Q: The target is a nucleotidyltransferase domain-containing protein from Candidatus Bathyarchaeota archaeon.

Target sequence: MLSEIYIEREVKRYLKSLPVRIDFAILFGSTVYGERLRDSDIDLIVVSDDFEGMPFEKRMLILQKYWRHNVPLEAFGFTCREFEVLKYKSIVIQEAMEKGKRILVKKPKQV

Starting antibody Fv, numbered sequentially along each chain: VH: QVQLVQSGAEVKKPGASVKVSCKASGYKYKHFMIHWVRQAPGQGLEWMGYILEGFDMEKYNEKFKGKATMTSDTSASTAYMELSSLRSDDTAVYYCARSTFYPGGLDYWGQGTTVTVSS VL: DIVMTQSPSTLSASVGDRVTITCKASQSILSFLAWYQQKPGKAPKLLISDADDLESGVPSRFSGSGSGTEFTLTISSLQPDDFATYFCQQIWAYPETFGQGTKLEIK

A model of the two together, with the target as the first chain:
Amino acid sequence: MLSEIYIEREVKRYLKSLPVRIDFAILFGSTVYGERLRDSDIDLIVVSDDFEGMPFEKRMLILQKYWRHNVPLEAFGFTCREFEVLKYKSIVIQEAMEKGKRILVKKPKQV
Amino acid sequence: QVQLVQSGAEVKKPGASVKVSCKASGYKYKHFMIHWVRQAPGQGLEWMGYILEGFDMEKYNEKFKGKATMTSDTSASTAYMELSSLRSDDTAVYYCARSTFYPGGLDYWGQGTTVTVSS
Amino acid sequence: DIVMTQSPSTLSASVGDRVTITCKASQSILSFLAWYQQKPGKAPKLLISDADDLESGVPSRFSGSGSGTEFTLTISSLQPDDFATYFCQQIWAYPETFGQGTKLEIK
């Protein structure tokens, strides 16, 4: 069973490897909320404005393509605007904001 | 065994509204996309938009903004699409379908709901 | 909108034939393409995702290839169950769009 610190470190490494600029991410679900995992599924919200105009299936495919672990990942990609709307209407997002673990990833400066 | 079961056929007059339901069963995840796709008689498939269940996020094909309204009832595992101000050219079969996460595509479809708009 | 153009519109073939259906995108969509089979009065069925990934339970005689703007669905040895209409779909950009369809008929 993977430790919480190890999971956070590997998720940060993964987020940095993505071909989109990450504004932030949130680990959520049973991995974070203290519930015992059946087999350590990882649930992740990824916020990036590089998802703008991108169909949701394409976002999920990109997010899976760069995951290099045997532990199952369920990742959901939103734009900042989408996330701001969901904060006020989605119970899942509200729970993630309250109980989830926010992961900050430094944005590369535009060169 | 994933199933999407849609409400039955509808016959409507121009100007009326119709609400089509799509009940999902047979899987344990709360986070999935339900797309709506229409097929006019003898025509191809046309993407109308989706709702992301669990997160309550929707996206419309701009062509159907103002015509279609997509909602969901997560407690009933049911997605809905309402068509307003019906016209004869809204006559079609309307499908709901689930997106697959890996590697993409619509892997489960409802049986379709025929909506007929006649004067 | 990305226009998906299929060819041919109608294809007549015999059991045992190798058939090829082409889908062309109006701009690059990399590999973000799916193929569907639809029989009369039935919902479409997903055959192939990500241009070349065969869906579970789909016979191995079906295959997909291509990237960028040009994609091909191939049936290596046509069976009676394969007479249907086939659609491609792009998921690269909103709105998601389908090709106009290719009807595969018995000769």

A: Every structure and outcome here is a computational prediction, with no lab measurement behind it.

Q: What does VH L52F do to complex formation?

A: Complex formation is predicted to be disfavoured, so the starting design remains the current lead. The larger ring keeps target F56 but trades F78 for F76. Nearby, VH F55 and D56 lose backbone hydrogen bonds to target S90 and K89. Other contacts form, but apparently do not compensate.

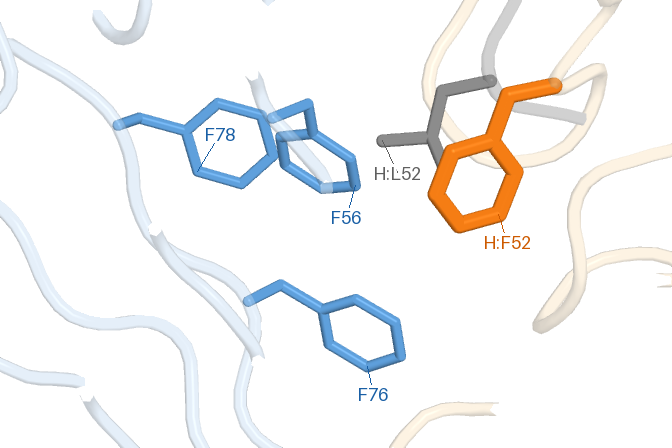
VH L52F, with the old side chain gray, the new one orange, and target F56, F76 and F78 blue. In every panel, a dashed line is a polar contact in that particular model; the text counts only contacts that most of the models share.

Q: Is binding preserved, improved or reduced following VH M57H and F101I?

A: Reduced, according to the prediction. Histidine meets the same target residues as methionine (F56, F78, E82 and L86), and isoleucine still touches target M60, but VH S99 loses its hydrogen bond to target E57. Polar histidine may suit its mostly hydrophobic surroundings less well, though neither change is isolated.

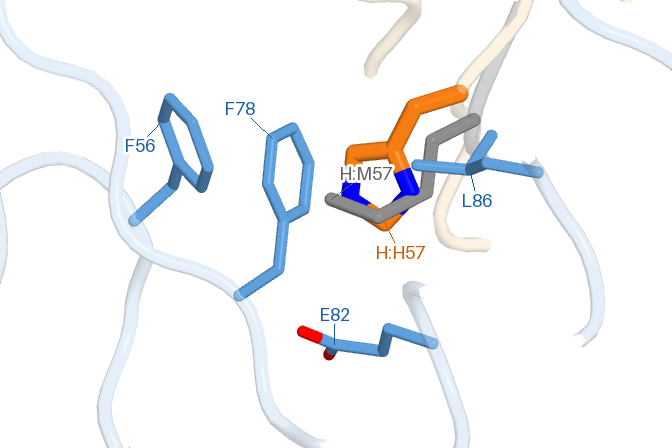
VH M57H beside target F56, F78, E82 and L86.

Q: Is VH G54F neutral as far as binding goes?

A: No, it's predicted to be beneficial, and this candidate becomes the current lead. The CDR-H2 glycine only grazes target S90 and V92, whereas phenylalanine rests against V92. The ring probably covers hydrophobic surface that glycine leaves exposed.

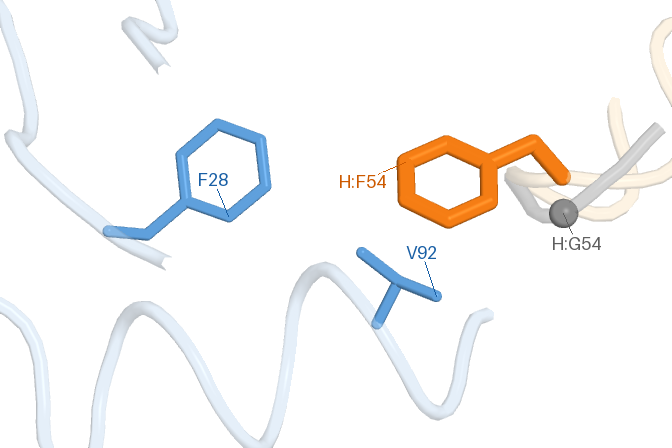
VH G54F with target F28 and V92.

Q: Do VH K30R, F54L and D56G with VL W92N tighten or loosen the complex?

A: Neither; the modelled complex is about as tight, and the current lead stands. VH position 30 loses its salt bridge to target E74, position 54 moves from target V92 to F76, and position 56 loses its backbone hydrogen bond to target K89. Possibly offsetting this, VL N92 adds a hydrogen bond to target K58, and VL D50 pairs with target K65.

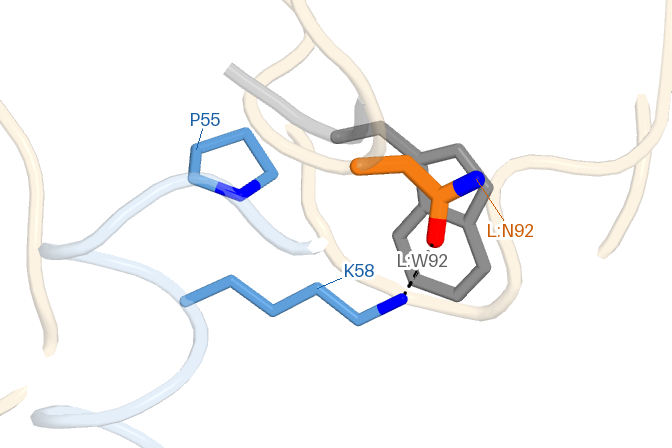
VL W92N with target P55 and K58.

Q: What is the prediction for VH F55Y with S99M?

A: Complex formation is predicted to be strongly disfavoured. Tyrosine still sits among target F76, F78, V92 and I93, but the backbone hydrogen bond to S90 disappears. Methionine touches target E57 without serine's hydrogen bond. A hydroxyl in a hydrophobic patch could be costly, as could a greasy chain beside a carboxylate.

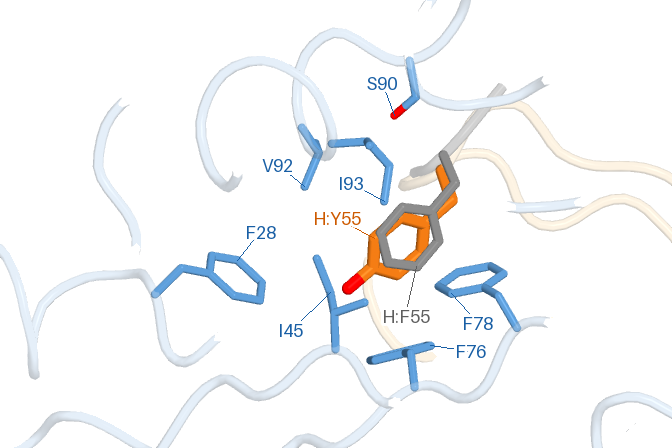
VH F55Y among target F76, F78, S90, V92 and I93.

Q: Do VH K30R, H31R, L52F and F101P preserve, improve or reduce binding?

A: Predicted binding is roughly preserved, and none is carried forward. The salt bridge to target E74 passes from VH position 30 to R31, which also reaches target D43. VH F52 adds target F76, and proline keeps the contact with target M60. Relocating a charge pair may bring little net gain.

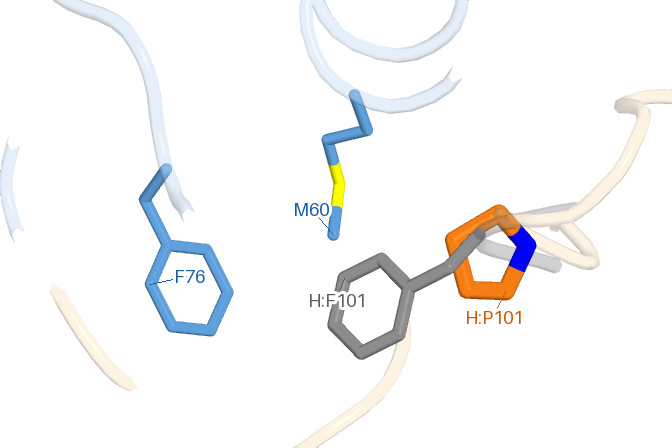
VH F101P beside target M60 and F76.

Q: Is VH Y102S with VL W92N a neutral pair?

A: No, it benefits predicted binding, and both changes join the current lead. Serine gives up tyrosine's packing against target L61 and Q64 and its hydrogen bond to Q64. Asparagine keeps the backbone hydrogen bond to target K58 and replaces tryptophan's packing with a side-chain hydrogen bond. That polar partner may suit lysine, but W92N also appears in an earlier neutral candidate, so the credit stays with the pair.

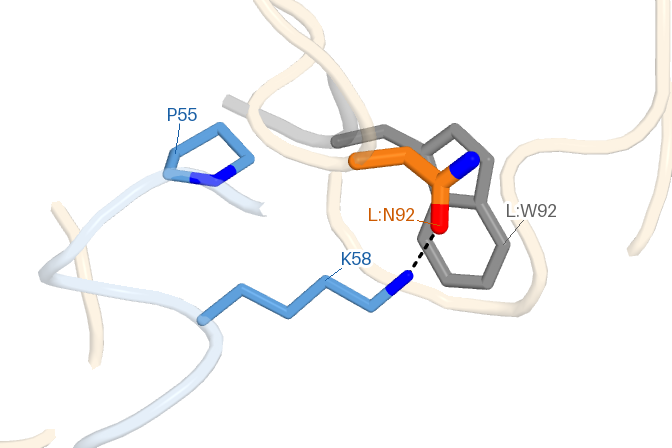
VL W92N next to target P55 and K58.

Q: Does the complex tighten or loosen with VH F54E, E58D and F101D plus VL N92D?

A: It loosens greatly in the model. VH position 54 keeps target V92 but loses F28 and F76, and VH D101 abandons target F56, M60 and F76. The shorter VH D58 no longer pairs with target K89. VL D92 gains a salt bridge to target K58, but acids probably make poor substitutes for rings on this hydrophobic surface.

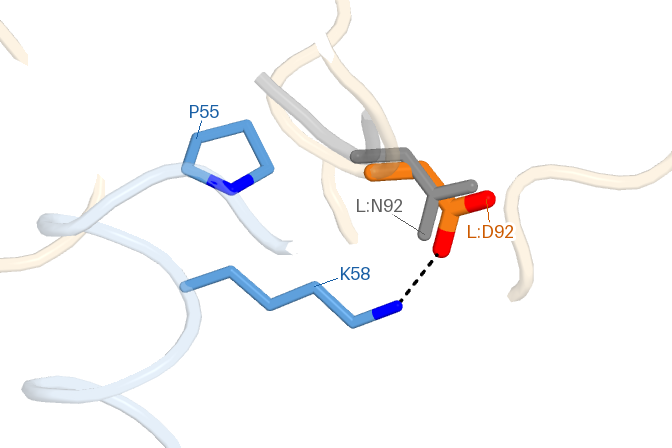
VL N92D with target P55 and K58.

Q: How does complex formation fare with VH F54R, S99H and S102K plus VL I91L?

A: It is predicted to be disfavoured. Arginine forms salt bridges with target D43 and E74 and retains F76, but leaves F28 and V92, while VH F55 loses its backbone bond to target S90. VH H99 and VL L91 both lean on target E57, and VH K102 only brushes target Q64. The new charge pairs may not repay what CDR-H2 loses.

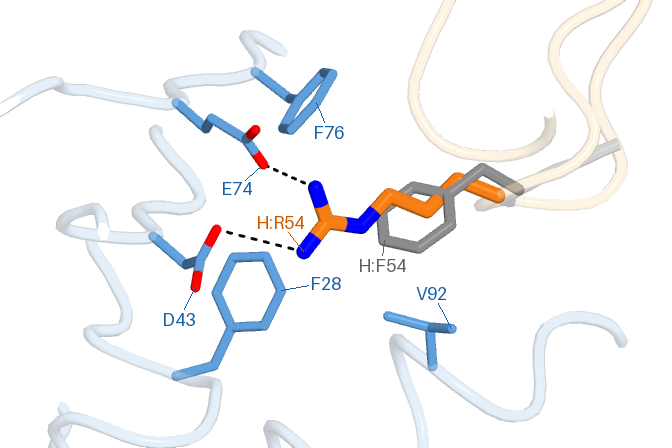
VH F54R among target F28, D43, E74, F76 and V92.

Q: Is binding preserved, improved or reduced by VH H31R, L52F and D56N with VL I91F?

A: Improved in the prediction, making this the current lead. VH R31 forms a salt bridge to target E74 where histidine has no stable contact, and VH N56 adds a hydrogen bond to the target K89 backbone. VL F91 lies against target P55, E57, K58 and L61, seemingly filling space that isoleucine hardly reaches. VH F52 simply keeps target F56; since L52F alone is unfavourable in the starting design, it may be a passenger.

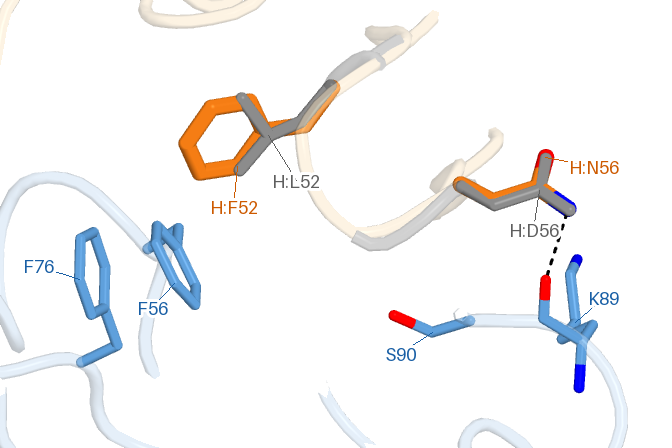
VH D56N and L52F with target F56, F76, K89 and S90.

Q: Are VH M33L and F54L neutral together?

A: Yes, about neutral in the model, so the current lead stays. VH L33 keeps target F56 but drops E57, and VH L54 keeps target F76 but drops V92. VH F55 picks up target I45. Leucine may retain enough hydrophobic contact at both positions.

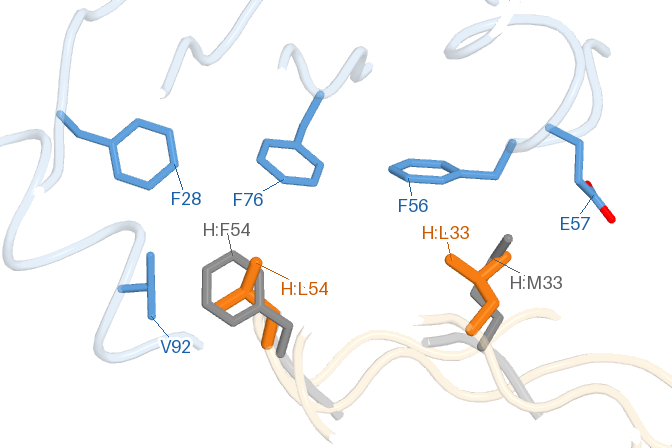
VH F54L and M33L with target F28, F56, E57, F76 and V92.

Q: Does VH G104N with VL D50L tighten or loosen the complex?

A: Neither; computed binding is essentially unchanged, and the pair is not kept. VH position 104 makes no lasting target contact either way. VL position 50 touches target L61 as aspartate or leucine, so the more hydrophobic side chain finds no new partner.

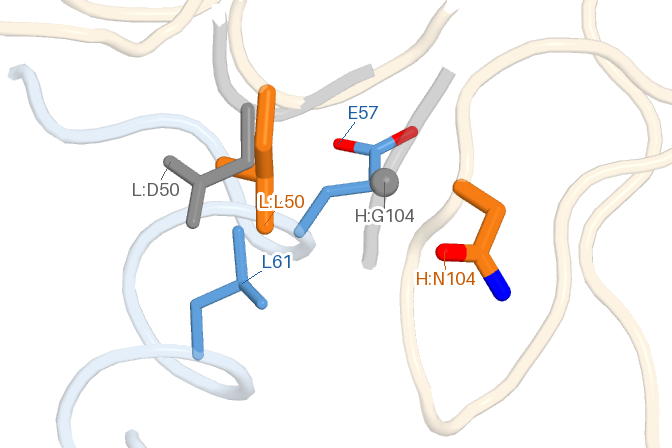
VL D50L and VH G104N with target E57 and L61.

Q: What is expected from VH F101P with VL E96L?

A: Complex formation is predicted to be about the same, leaving the current lead in place. Proline holds target M60 but loses F76. Leucine keeps target P55 and removes a negative charge near target E57. That relief may be offset as VL N92 and Y94 lose backbone hydrogen bonds to target K58 and G53.

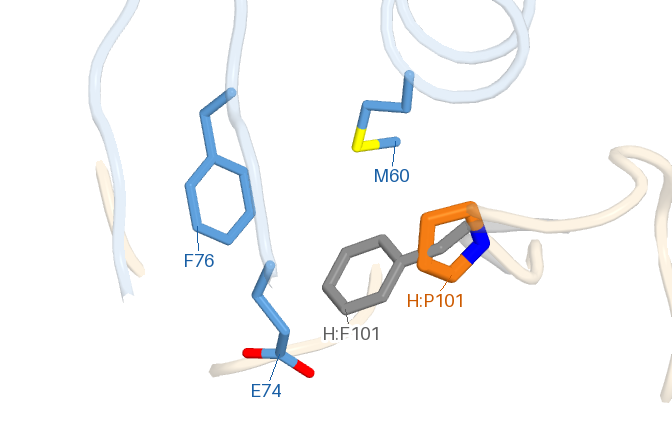
VH F101P near target M60, E74 and F76.

Q: With VH M33L and F101P, is binding preserved, improved or reduced?

A: Modelled binding is roughly preserved, and neither change is adopted. Leucine retains only target F56, proline scarcely reaches target M60, and VH H35 loses its hydrogen bond to target E57. The contacts don't explain why these losses cost so little.

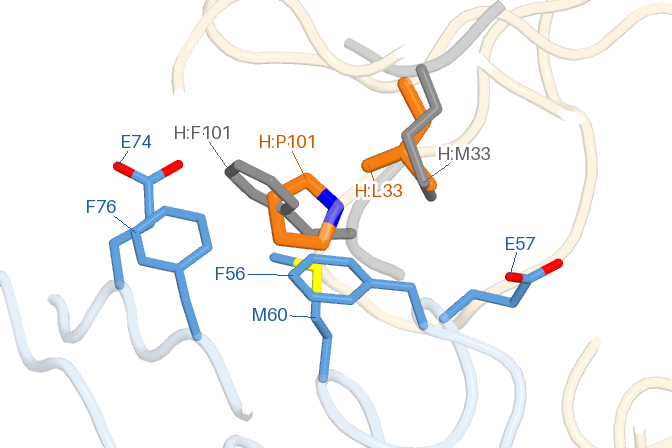
VH F101P and M33L with target F56, E57, M60, E74 and F76.

Q: Is VH F55K with VL E96Y neutral?

A: No, it's predicted to be highly detrimental. Lysine leaves target F76, F78, V92 and I93 for L86 and loses the backbone bond to S90. VH N56 and E58 also lose their bonds to target K89. VL Y96 gains a hydrogen bond to target E57, so replacing the hydrophobic ring with a charge seems the likelier cause.

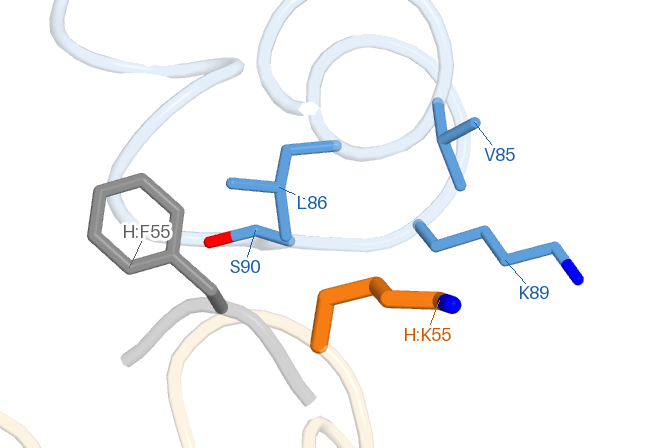
VH F55K, with the old binder laid onto the new pose, beside target V85, L86, K89 and S90.

Q: Which design is best overall?

A: The current lead, carrying VH H31R, L52F, G54F, D56N and Y102S with VL I91F and W92N. Its predicted binding is far better than the starting design's, and its interface is modelled with confidence.

Final sequence: VH: QVQLVQSGAEVKKPGASVKVSCKASGYKYKRFMIHWVRQAPGQGLEWMGYIFEFFNMEKYNEKFKGKATMTSDTSASTAYMELSSLRSDDTAVYYCARSTFSPGGLDYWGQGTTVTVSS VL: DIVMTQSPSTLSASVGDRVTITCKASQSILSFLAWYQQKPGKAPKLLISDADDLESGVPSRFSGSGSGTEFTLTISSLQPDDFATYFCQQFNAYPETFGQGTKLEIK

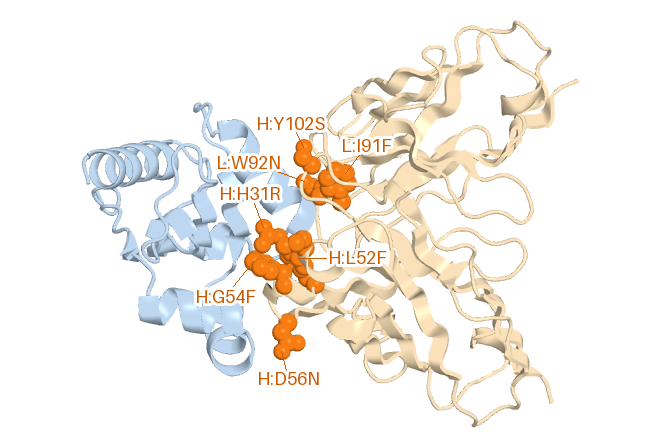
The final complex, with the target pale blue, the binder pale orange and side chains that differ from the start as orange spheres.

Q: What does this target want from a binder?

A: The predictions favour a hydrophobic CDR-H2. VH F55 sits on target F76, F78, V92 and I93, with phenylalanine or leucine beside it at VH 54, while VH Y50, F52 and M57 cover target F56. Polar partners border this patch: VH R31 for target E74, and VH N56 and E58 for target K89.

Around target P55, E57 and K58, the favoured design uses aromatic VL F91 and Y94, with hydrogen bonds from VL N92 and VH H35 and S99. VH 33 tolerates leucine, and VH 101 proline.

The predictions argue against charges at VH 54, 55 or 101, tyrosine at VH 55, and bulky residues at VH 99. Those warnings all come from combined changes, so each is an inference; only VH G54F shows a predicted benefit on its own.